Designing an antibody Fv against a Streptomyces MBL fold metallo-hydrolase

A tryptophan on a strand is the most distinctive residue of this site, with aspartates farther along the strand and a leucine-rich helix nearby. The target is a Streptomyces MBL fold metallo-hydrolase, or possibly one domain of it.

Target sequence: MAVRLTLVSGERTGMVSLWESGAASLLFIDTGTEHTWQDDLVLTSEHDLPRILVPLVKLVEAAADGR

Starting Fv: VH: EVQLVQSGAEVKKPGSSVKVSCKASGGSLRGDVISWVRQAPGQGLEWMGGIIPMFDYTNYAQKFQGRVTITADESTSTAYMELSSLRSEDTAVYYCARNSEVKKSEDYFSWGQGTLVTVSS VL: NFMLTQPHSVSESPGKTVTISCTRSSGSISGNNLYWYQQRPGSAPTTVIYRGSNRPSGVPDRFSGSIDSSSNSASLTISGLKTEDEADYYCQSFLFFLVIMVFGGGTKLTVL

Here is the predicted structure of the unmutated complex.
């Protein structure tokens, strides 16, 4: 069973999928550059979520070019 | 095209600290990841920690937690790595590496020239 | 969280092709955050492949990178080997959101 969070801002999309096991899958897509990042990790607890979510939100919301 | 220039070689006594600088030419550190990697003589590359200056977010390898501090000064486009409680095993070349994940032209890591830190009595 | 495993050494003759493997121990390998570095003796590493298969400007097209999902591995292939290719090669996965670099142990390439 997975829970998914999707963030969209302009041409950027961030996605986190979480399983009860502590497994997490992170995805970042910038459709303007066609750049995609994806990786899997294991979180030690749900309390680790803010550590990955804050940077992801900031990345999705960051202005491109000249930033 | 970003060049990373690191501070010069240092010789340190056990128990002391060293602070290595890494200056990025050609722009700010905004949107960058700065990573610190060391290499002991004859050994592989060992990640120490990294910073995303925009978020003031740092993470350290467990081995160095409590001894390493990584910072960045966006006004001077300079990142720093300080390693305390030095031992002879900390003798290594220390590299900074920079990736701008949000810039098209710099979406791979560029490396500084390296800084030799020798720890001896 | 995971390890990247490379052969300790590989060797091959000039003009031939060599492939250096990089196997991820757990979780799915992804080209989107996988890098290859060349390090010649006495020098800093330089990027030869980024995001699994891309070459920086100035890197010859005889260097190529690929991902094999079925073996959970990446490969660096160097064709038309030259003596100047003799170096250490590292694969590296970047966990952007945690600011973590995971390096393979490195592979010494000898060109005989």
């Amino acid at each position: 069973m997975a829970v998914r969070l999707t963030l969209v801002s302009g041409e950027r999309t961030g996605m986190v999928s979480l399983w009860e096991s502590g497994a997490a899958s992170l995805l970042f897509i910038d459709t303007g550059t066609e750049h995609t990042w994806q990786d899997d990790l294991v979180l030690t607890s749900e309390h680790d979520l803010p550590r990955i979510l804050v940077p992801l939100v900031k990345l999705v919301e960051a202005a491109a070019d000249g930033r | 095209e970003v060049q990373l220039v690191q501070s010069g070689a240092e010789v340190k006594k056990p128990g002391s600290s060293v602070k290595v600088s890494c200056k990025a030419s050609g722009g700010s550190l905004r949107g960058d990841v700065i990573s610190w990697v060391r290499q002991a003589p004859g050994q592989g590359l060992e990640w120490m920690g990294g910073i995303i200056p925009m978020f003031d977010y740092t993470n350290y390898a467990q081995k160095f937690q409590g001894r390493v501090t990584i910072t960045a000064d966006e006004s001077t486009s300079t990142a720093y790595m300080e390693l305390s409680s030095l031992r002879s095993e900390d003798t290594a070349v220390y590299y900074c590496a920079r990736n701008s994940e949000v810039k098209k032209s710099e979406d791979y890591f560029s490396w500084g020239q390296g800084t030799l830190v020798t720890v001896s009595s | 969280n995971f390890m990247l495993t490379q052969p300790h050494s590989v060797s091959e003759s000039p003009g031939k092709t060599v492939t250096i493997s990089c196997t991820r121990s757990s979780g799915s390998i992804s080209g989107n955050n996988l890098y290859w570095y060349q390090q010649r003796p006495g020098s800093a590493p330089t990027t030869v492949i980024y995001r699994g298969s891309n070459r920086p400007s100035g890197v010859p097209d005889r260097f190529s990178g690929s991902i094999d999902s079925s073996s959970n591995s990446a490969s660096l292939t160097i064709s038309g080997l030259k003596t100047e290719d003799e170096a250490d090669y590292y694969c590296q996965s970047f966990l952007f959101f945690l600011v973590i670099m995971v390096f393979g142990g490195g592979t010494k390439l000898t060109v005989l």

All structures and binding effects here are computed, not measured, and could be mistaken. Numbering is sequential along each chain. Binder residues are marked VH or VL, and unmarked ones belong to the target.

1. With VH Asp107 to Asn and VL Leu95 to Phe, the binder is predicted to rank above the start and becomes the best design so far. The starting Fv cannot be placed reliably on the target. Now VH Asn107 in CDR-H3 hydrogen-bonds to the Thr36 backbone and lies against Trp37, while VL Phe95 in CDR-L3 rests on Asp39 and Leu41. Either swap, or both, could be responsible.

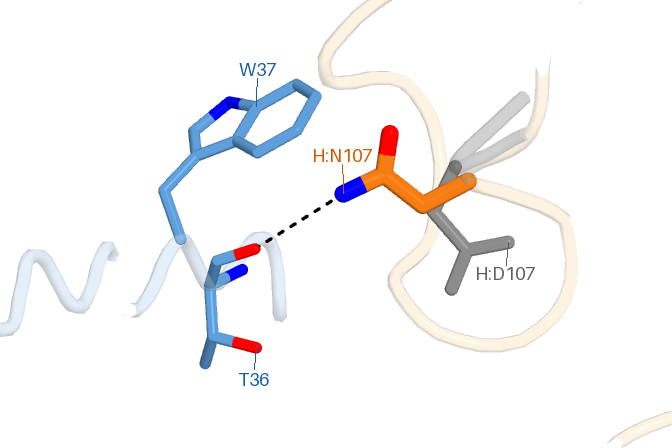
VH Asp107 to Asn near Thr36 and Trp37, with the old binder laid onto the new pose, the old side chain gray, the new orange and target residues blue. Dashes in these pictures mark polar contacts in a single prediction; the text goes by what most predictions agree on, which may be fewer bonds.

2. This variant pairs VH Gly31 to Tyr with VL Phe95 to Leu; predicted affinity roughly matches the best design so far, and neither is kept. In CDR-H1, where glycine had no stable contact, tyrosine meets Phe28, His35 and Leu59 and hydrogen-bonds to Asp30. VL Leu95 keeps Asp39 but loses Leu41, so gains and losses may cancel.

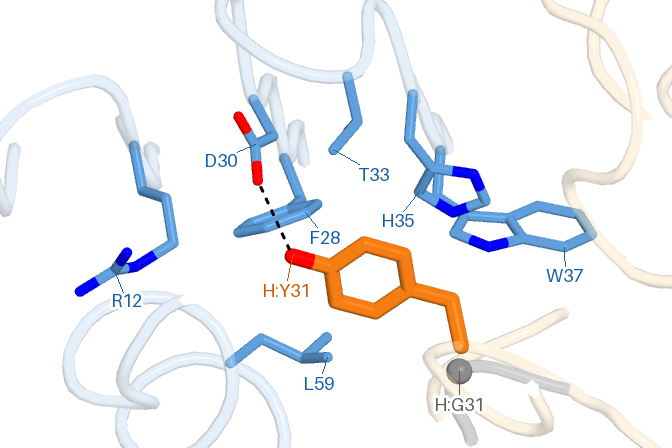
VH Gly31 to Tyr among target residues including Phe28, Asp30, His35 and Leu59.

3. In CDR-L1, VL Ser30 to Lys weakens predicted binding and is dropped. Serine touched Asp40 and hydrogen-bonded to it, whereas the variant finds no dependable pose. Lysine ought to suit an aspartate by charge, so its length may be the difficulty.

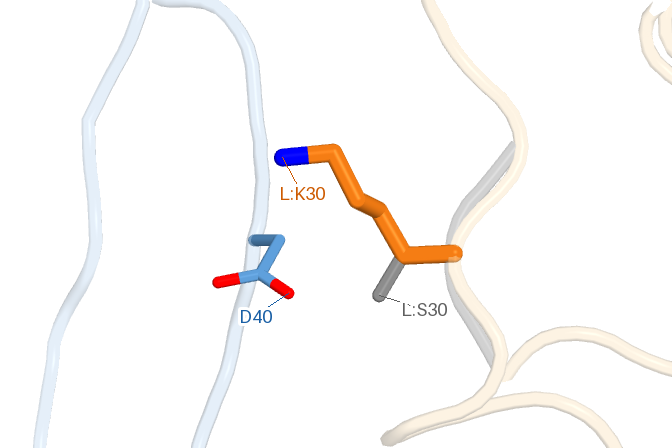
VL Ser30 to Lys beside Asp40, with the variant laid onto the earlier pose.

4. With VH Ile52 to Arg and VH Asn107 to Asp, the binder is expected to outrank the best design so far, and both swaps stay. In CDR-H2, arginine reaches Leu59, plausibly through its long aliphatic stem, where isoleucine had no lasting contact. The restored aspartate gives up the Thr36 bond and sits against His35 and Trp37. Elsewhere, the VH Lys104 backbone gains a bond to His35, and VL Ser30 loses its apparently dispensable bond to Asp40. The two swaps cannot be credited separately.

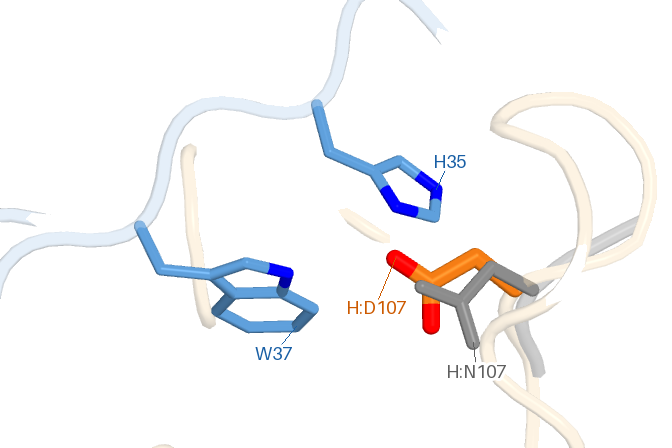
VH Asn107 to Asp beside His35 and Trp37, with the old binder laid onto the new pose.

5. The variant carries VL Phe96 to Leu; computed affinity falls far below the best design so far, so phenylalanine stays. This CDR-L3 residue lay against Phe28, Trp37 and Leu59, with its backbone bonded to Asp39. Leucine yields no reliable placement, suggesting that this patch needs a broad aromatic face as well as hydrophobicity.

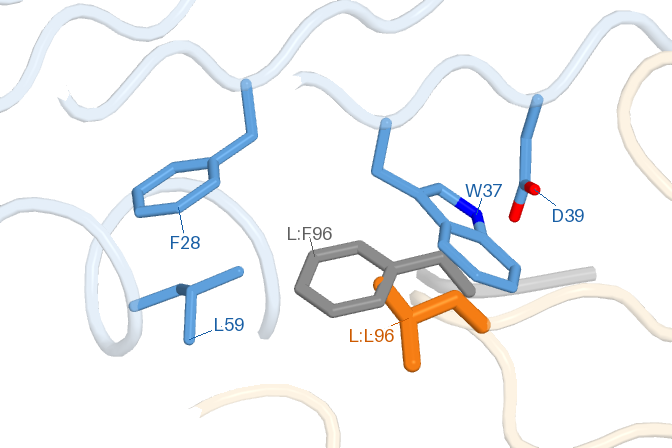
VL Phe96 to Leu with Phe28, Trp37, Asp39 and Leu59.

6. Next door, VL Phe95 to Pro greatly weakens modelled binding and is discarded. Phenylalanine leaned on Asp39, but with proline the pose becomes uncertain. Proline restricts the backbone and lacks an amide hydrogen, so it may distort the loop where it meets the target strand.

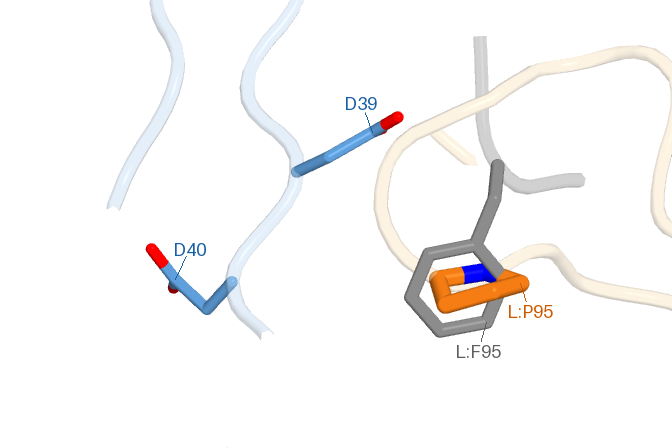
VL Phe95 to Pro near Asp39 and Asp40, with the variant laid onto the earlier pose.

7. With VH Asn59 to Met and VH Lys103 to His, the binder is predicted to rank far below the best design so far, and both are dropped. The CDR-H2 asparagine hydrogen-bonded to Arg51, and the CDR-H3 lysine's backbone to His35. Neither replacement holds a contact, and VH Arg52 also leaves Leu59. Losing these anchors may explain the fall, though the swaps' shares are unknown.

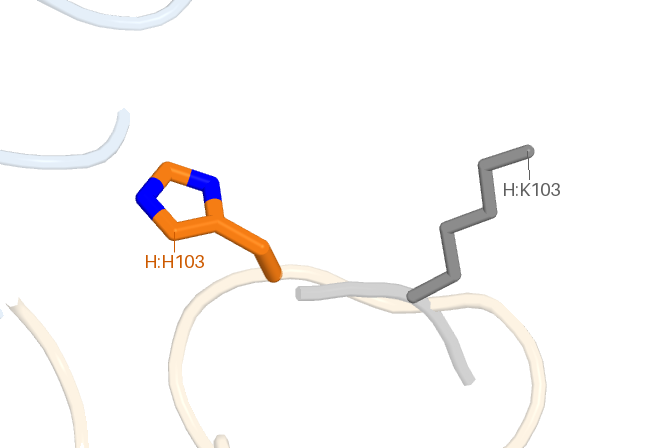
VH Lys103 to His, with the old binder laid onto the new pose and no target residue near enough to draw.

8. Here the swap is VL Phe97 to Ile; predicted affinity rises, making this the best design so far. Isoleucine touches the same residues as the ring did (Leu26, Leu27, Phe28, Asp39, Pro55, Leu56 and Leu59) and keeps the backbone bond to Asp39. Its neighbour VL Leu98 gains contact with Leu26 and its own backbone bond to Asp39. The smaller, branched side chain probably lets CDR-L3 settle better between strands and helix.

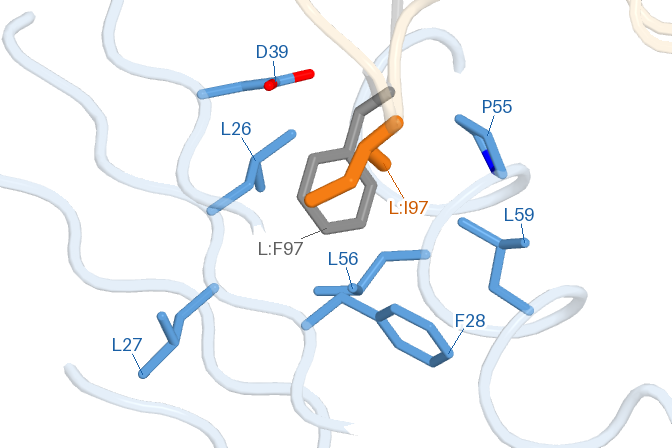
VL Phe97 to Ile among Leu26, Leu27, Phe28, Asp39, Pro55, Leu56 and Leu59.

9. Across CDR-H1 and CDR-H3, VH Ser28 to Thr, VH Gly31 to Gln, VH Asp32 to His and VH Tyr108 to Glu together strengthen predicted binding, and all are carried forward. None of these positions had a persistent contact, and only the glutamine acquires one, with Asp65. Elsewhere, VH Met54 meets Ala62, and VL Arg24 and VL Asn32 bond to the backbones of Asp40 and Gln38 respectively, while CDR-H2 loses contacts with Arg51. The benefit may be partly indirect and cannot be assigned to one swap.

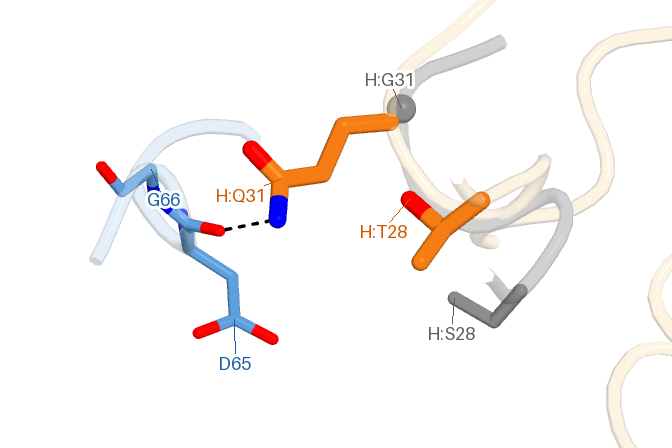
VH Gly31 to Gln and VH Ser28 to Thr, with Asp65 and Gly66.

10. With VL Ile97 to Asn, the binder is expected to rank below the best design so far, which keeps isoleucine. Asparagine retains the Asp39 bond and adds bonds to the Ile52 and Leu56 backbones, but the binder shifts, and packing against Leu27, Phe28 and Leu59 disappears. The new bonds seem not to repay the cost of putting an amide in a greasy pocket.

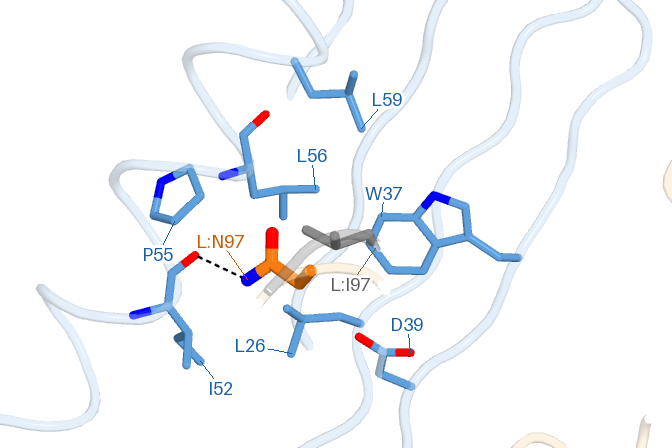
VL Ile97 to Asn with target residues including Leu26, Trp37, Ile52 and Leu56.

11. This variant has VL Ile97 to Tyr; modelled affinity drops steeply, and the swap is rejected. Tyrosine keeps most of isoleucine's contacts and bonds to the Phe28 backbone, but VL Leu98 loses Leu26 and VH Arg52 loses Leu59. Extra bulk and a buried hydroxyl plausibly unsettle the surrounding interface.

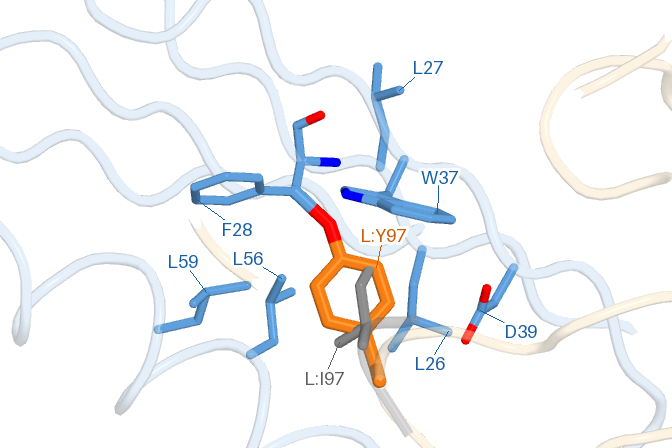
VL Ile97 to Tyr with target residues including Leu26, Phe28, Trp37 and Leu59.

12. In CDR-H3 and CDR-L2, VH Val102 to Thr and VL Arg51 to Thr leave predicted binding about as it is, and neither is adopted. The valine's backbone bonded to His35, which its replacement only grazes. VL Arg51 bonded to the Thr36 backbone and lay on Trp37, and threonine does neither. The contacts do not explain why these losses cost so little.

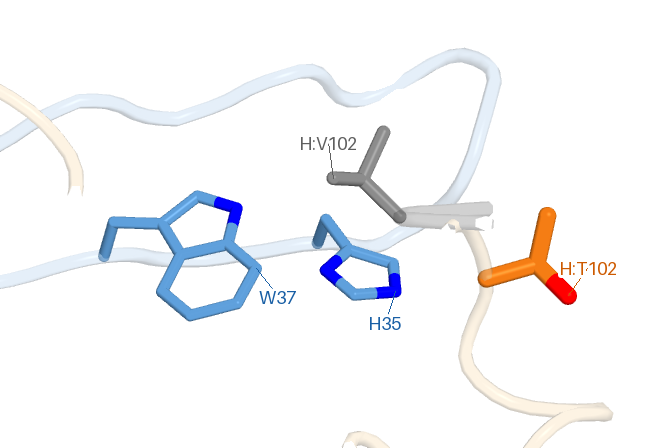
VH Val102 to Thr beside His35 and Trp37.

13. With VL Leu98 to His, the binder is predicted to fall far below the best design so far, so leucine stays. Leucine nestled against Leu26, Asp39, Leu41 and Ile52, with a backbone bond to Asp39. Histidine loses that bond and touches only Arg51 and Ile52 as the binder moves. A polar ring apparently suits this aliphatic patch poorly.

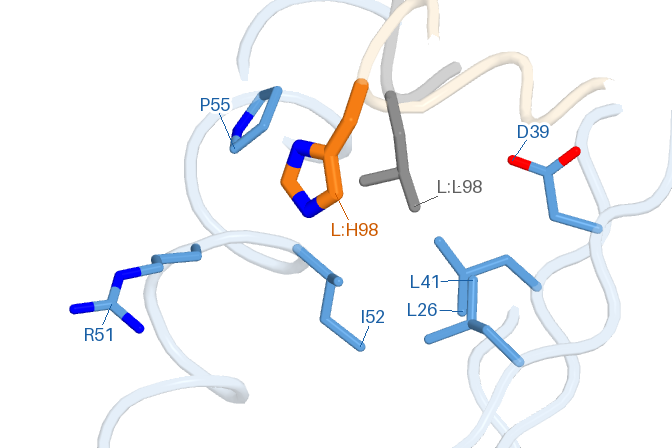
VL Leu98 to His with Leu26, Asp39, Leu41, Arg51, Ile52 and Pro55.

14. The swap is VH Val102 to Gln; computed affinity is level with the best design so far, which remains unchanged. The backbone bond to His35 gives way to a glancing contact with Thr33, and VH Arg30 replaces VH Gln31 against Asp65. As with threonine, this position appears tolerant.

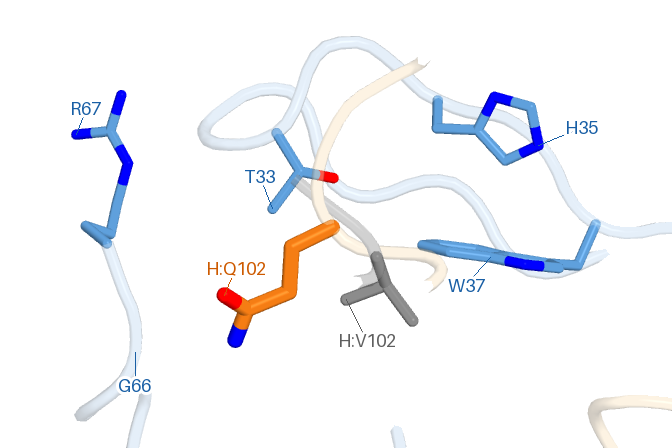
VH Val102 to Gln with Thr33, His35, Trp37, Gly66 and Arg67.

15. Across both chains, VH Thr28 to Ser, VH Gln31 to Gly, VH Ser105 to Glu and VL Ile97 to Phe sharply weaken predicted binding, and none is kept. Glycine loses Asp65, while VH positions 28 and 105 have no stable contact before or after. Phenylalanine keeps isoleucine's partners, but VH Arg52 and VH Met54 lose their hold on the helix. Variant 8 suggests that the phenylalanine contributes, although its share is not isolated here.

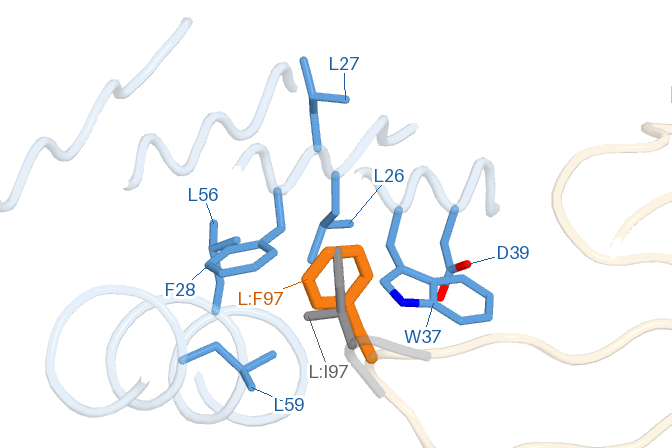
VL Ile97 to Phe with target residues including Leu26, Phe28, Trp37 and Leu59.

16. With VL Phe95 to Ile and VL Leu98 to Gly, the binder is expected to rank far below the best design so far, and both are discarded. Phenylalanine rested on Asp39 and Asp40, whereas isoleucine just brushes Asp39. Glycine forfeits leucine's packing and backbone bond, merely skimming Trp37, and the pose moves. An emptied hydrophobic patch and a looser loop are plausible causes, but either swap could contribute.

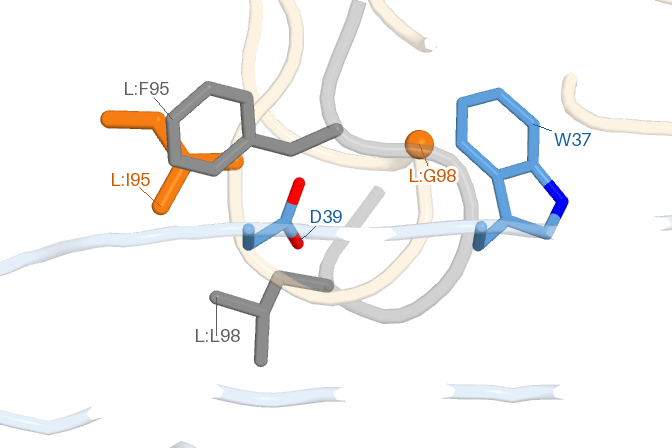
VL Leu98 to Gly and VL Phe95 to Ile near Trp37 and Asp39, with the old binder laid onto the new pose.

The overall best is variant 9, which has a confidently modelled interface and is predicted to bind far better than the start. It differs from the start by VH Thr28, VH Gln31, VH His32, VH Arg52, VH Glu108, VL Phe95 and VL Ile97.

Final Fv: VH: EVQLVQSGAEVKKPGSSVKVSCKASGGTLRQHVISWVRQAPGQGLEWMGGIRPMFDYTNYAQKFQGRVTITADESTSTAYMELSSLRSEDTAVYYCARNSEVKKSEDEFSWGQGTLVTVSS VL: NFMLTQPHSVSESPGKTVTISCTRSSGSISGNNLYWYQQRPGSAPTTVIYRGSNRPSGVPDRFSGSIDSSSNSASLTISGLKTEDEADYYCQSFFFILVIMVFGGGTKLTVL

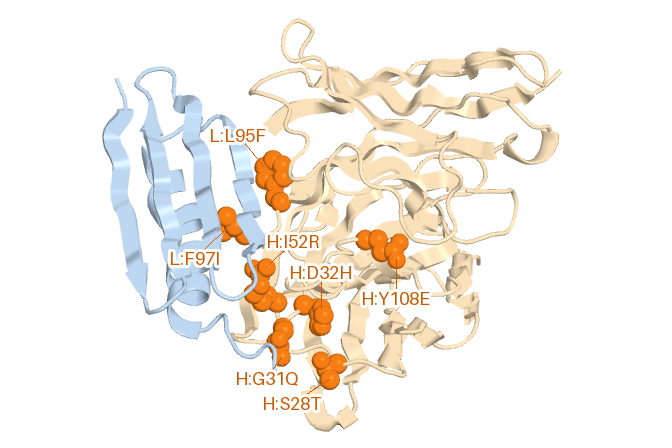
The whole final complex, with the target pale blue, the binder pale orange and side chains that differ from the start as orange spheres.

The predictions favor a hydrophobic CDR-L3 that fills the space between the target's strands and helix while the backbone of VL positions 96 to 98 hydrogen-bonds to Asp39. They prefer aromatic VL Phe96 against Trp37 and Leu59, compact VL Ile97 among Phe28 and the leucines, and aliphatic VL Leu98 against Leu26, Leu41 and Ile52. Phenylalanine is the safest choice at VL position 95, although leucine is tolerated in one combination.

Around that core, the favored design sets VH Arg52, VH Met54, VH Phe55 and VH Tyr57 along the helix. Polar partners line the strand, with VH Asp107 and the CDR-H3 backbone bonding to His35, and VL Asn32 to the Thr36 and Gln38 backbones. VH position 102 has room for variation.

The predictions disfavor proline at VL position 95, shrinking VL Phe96, polar or bulkier replacements for VL Ile97, giving up VL Leu98, lysine at VL position 30, and VH Met59 paired with VH His103. Within the pocket, they reward a snug nonpolar fit over extra side-chain hydrogen bonds.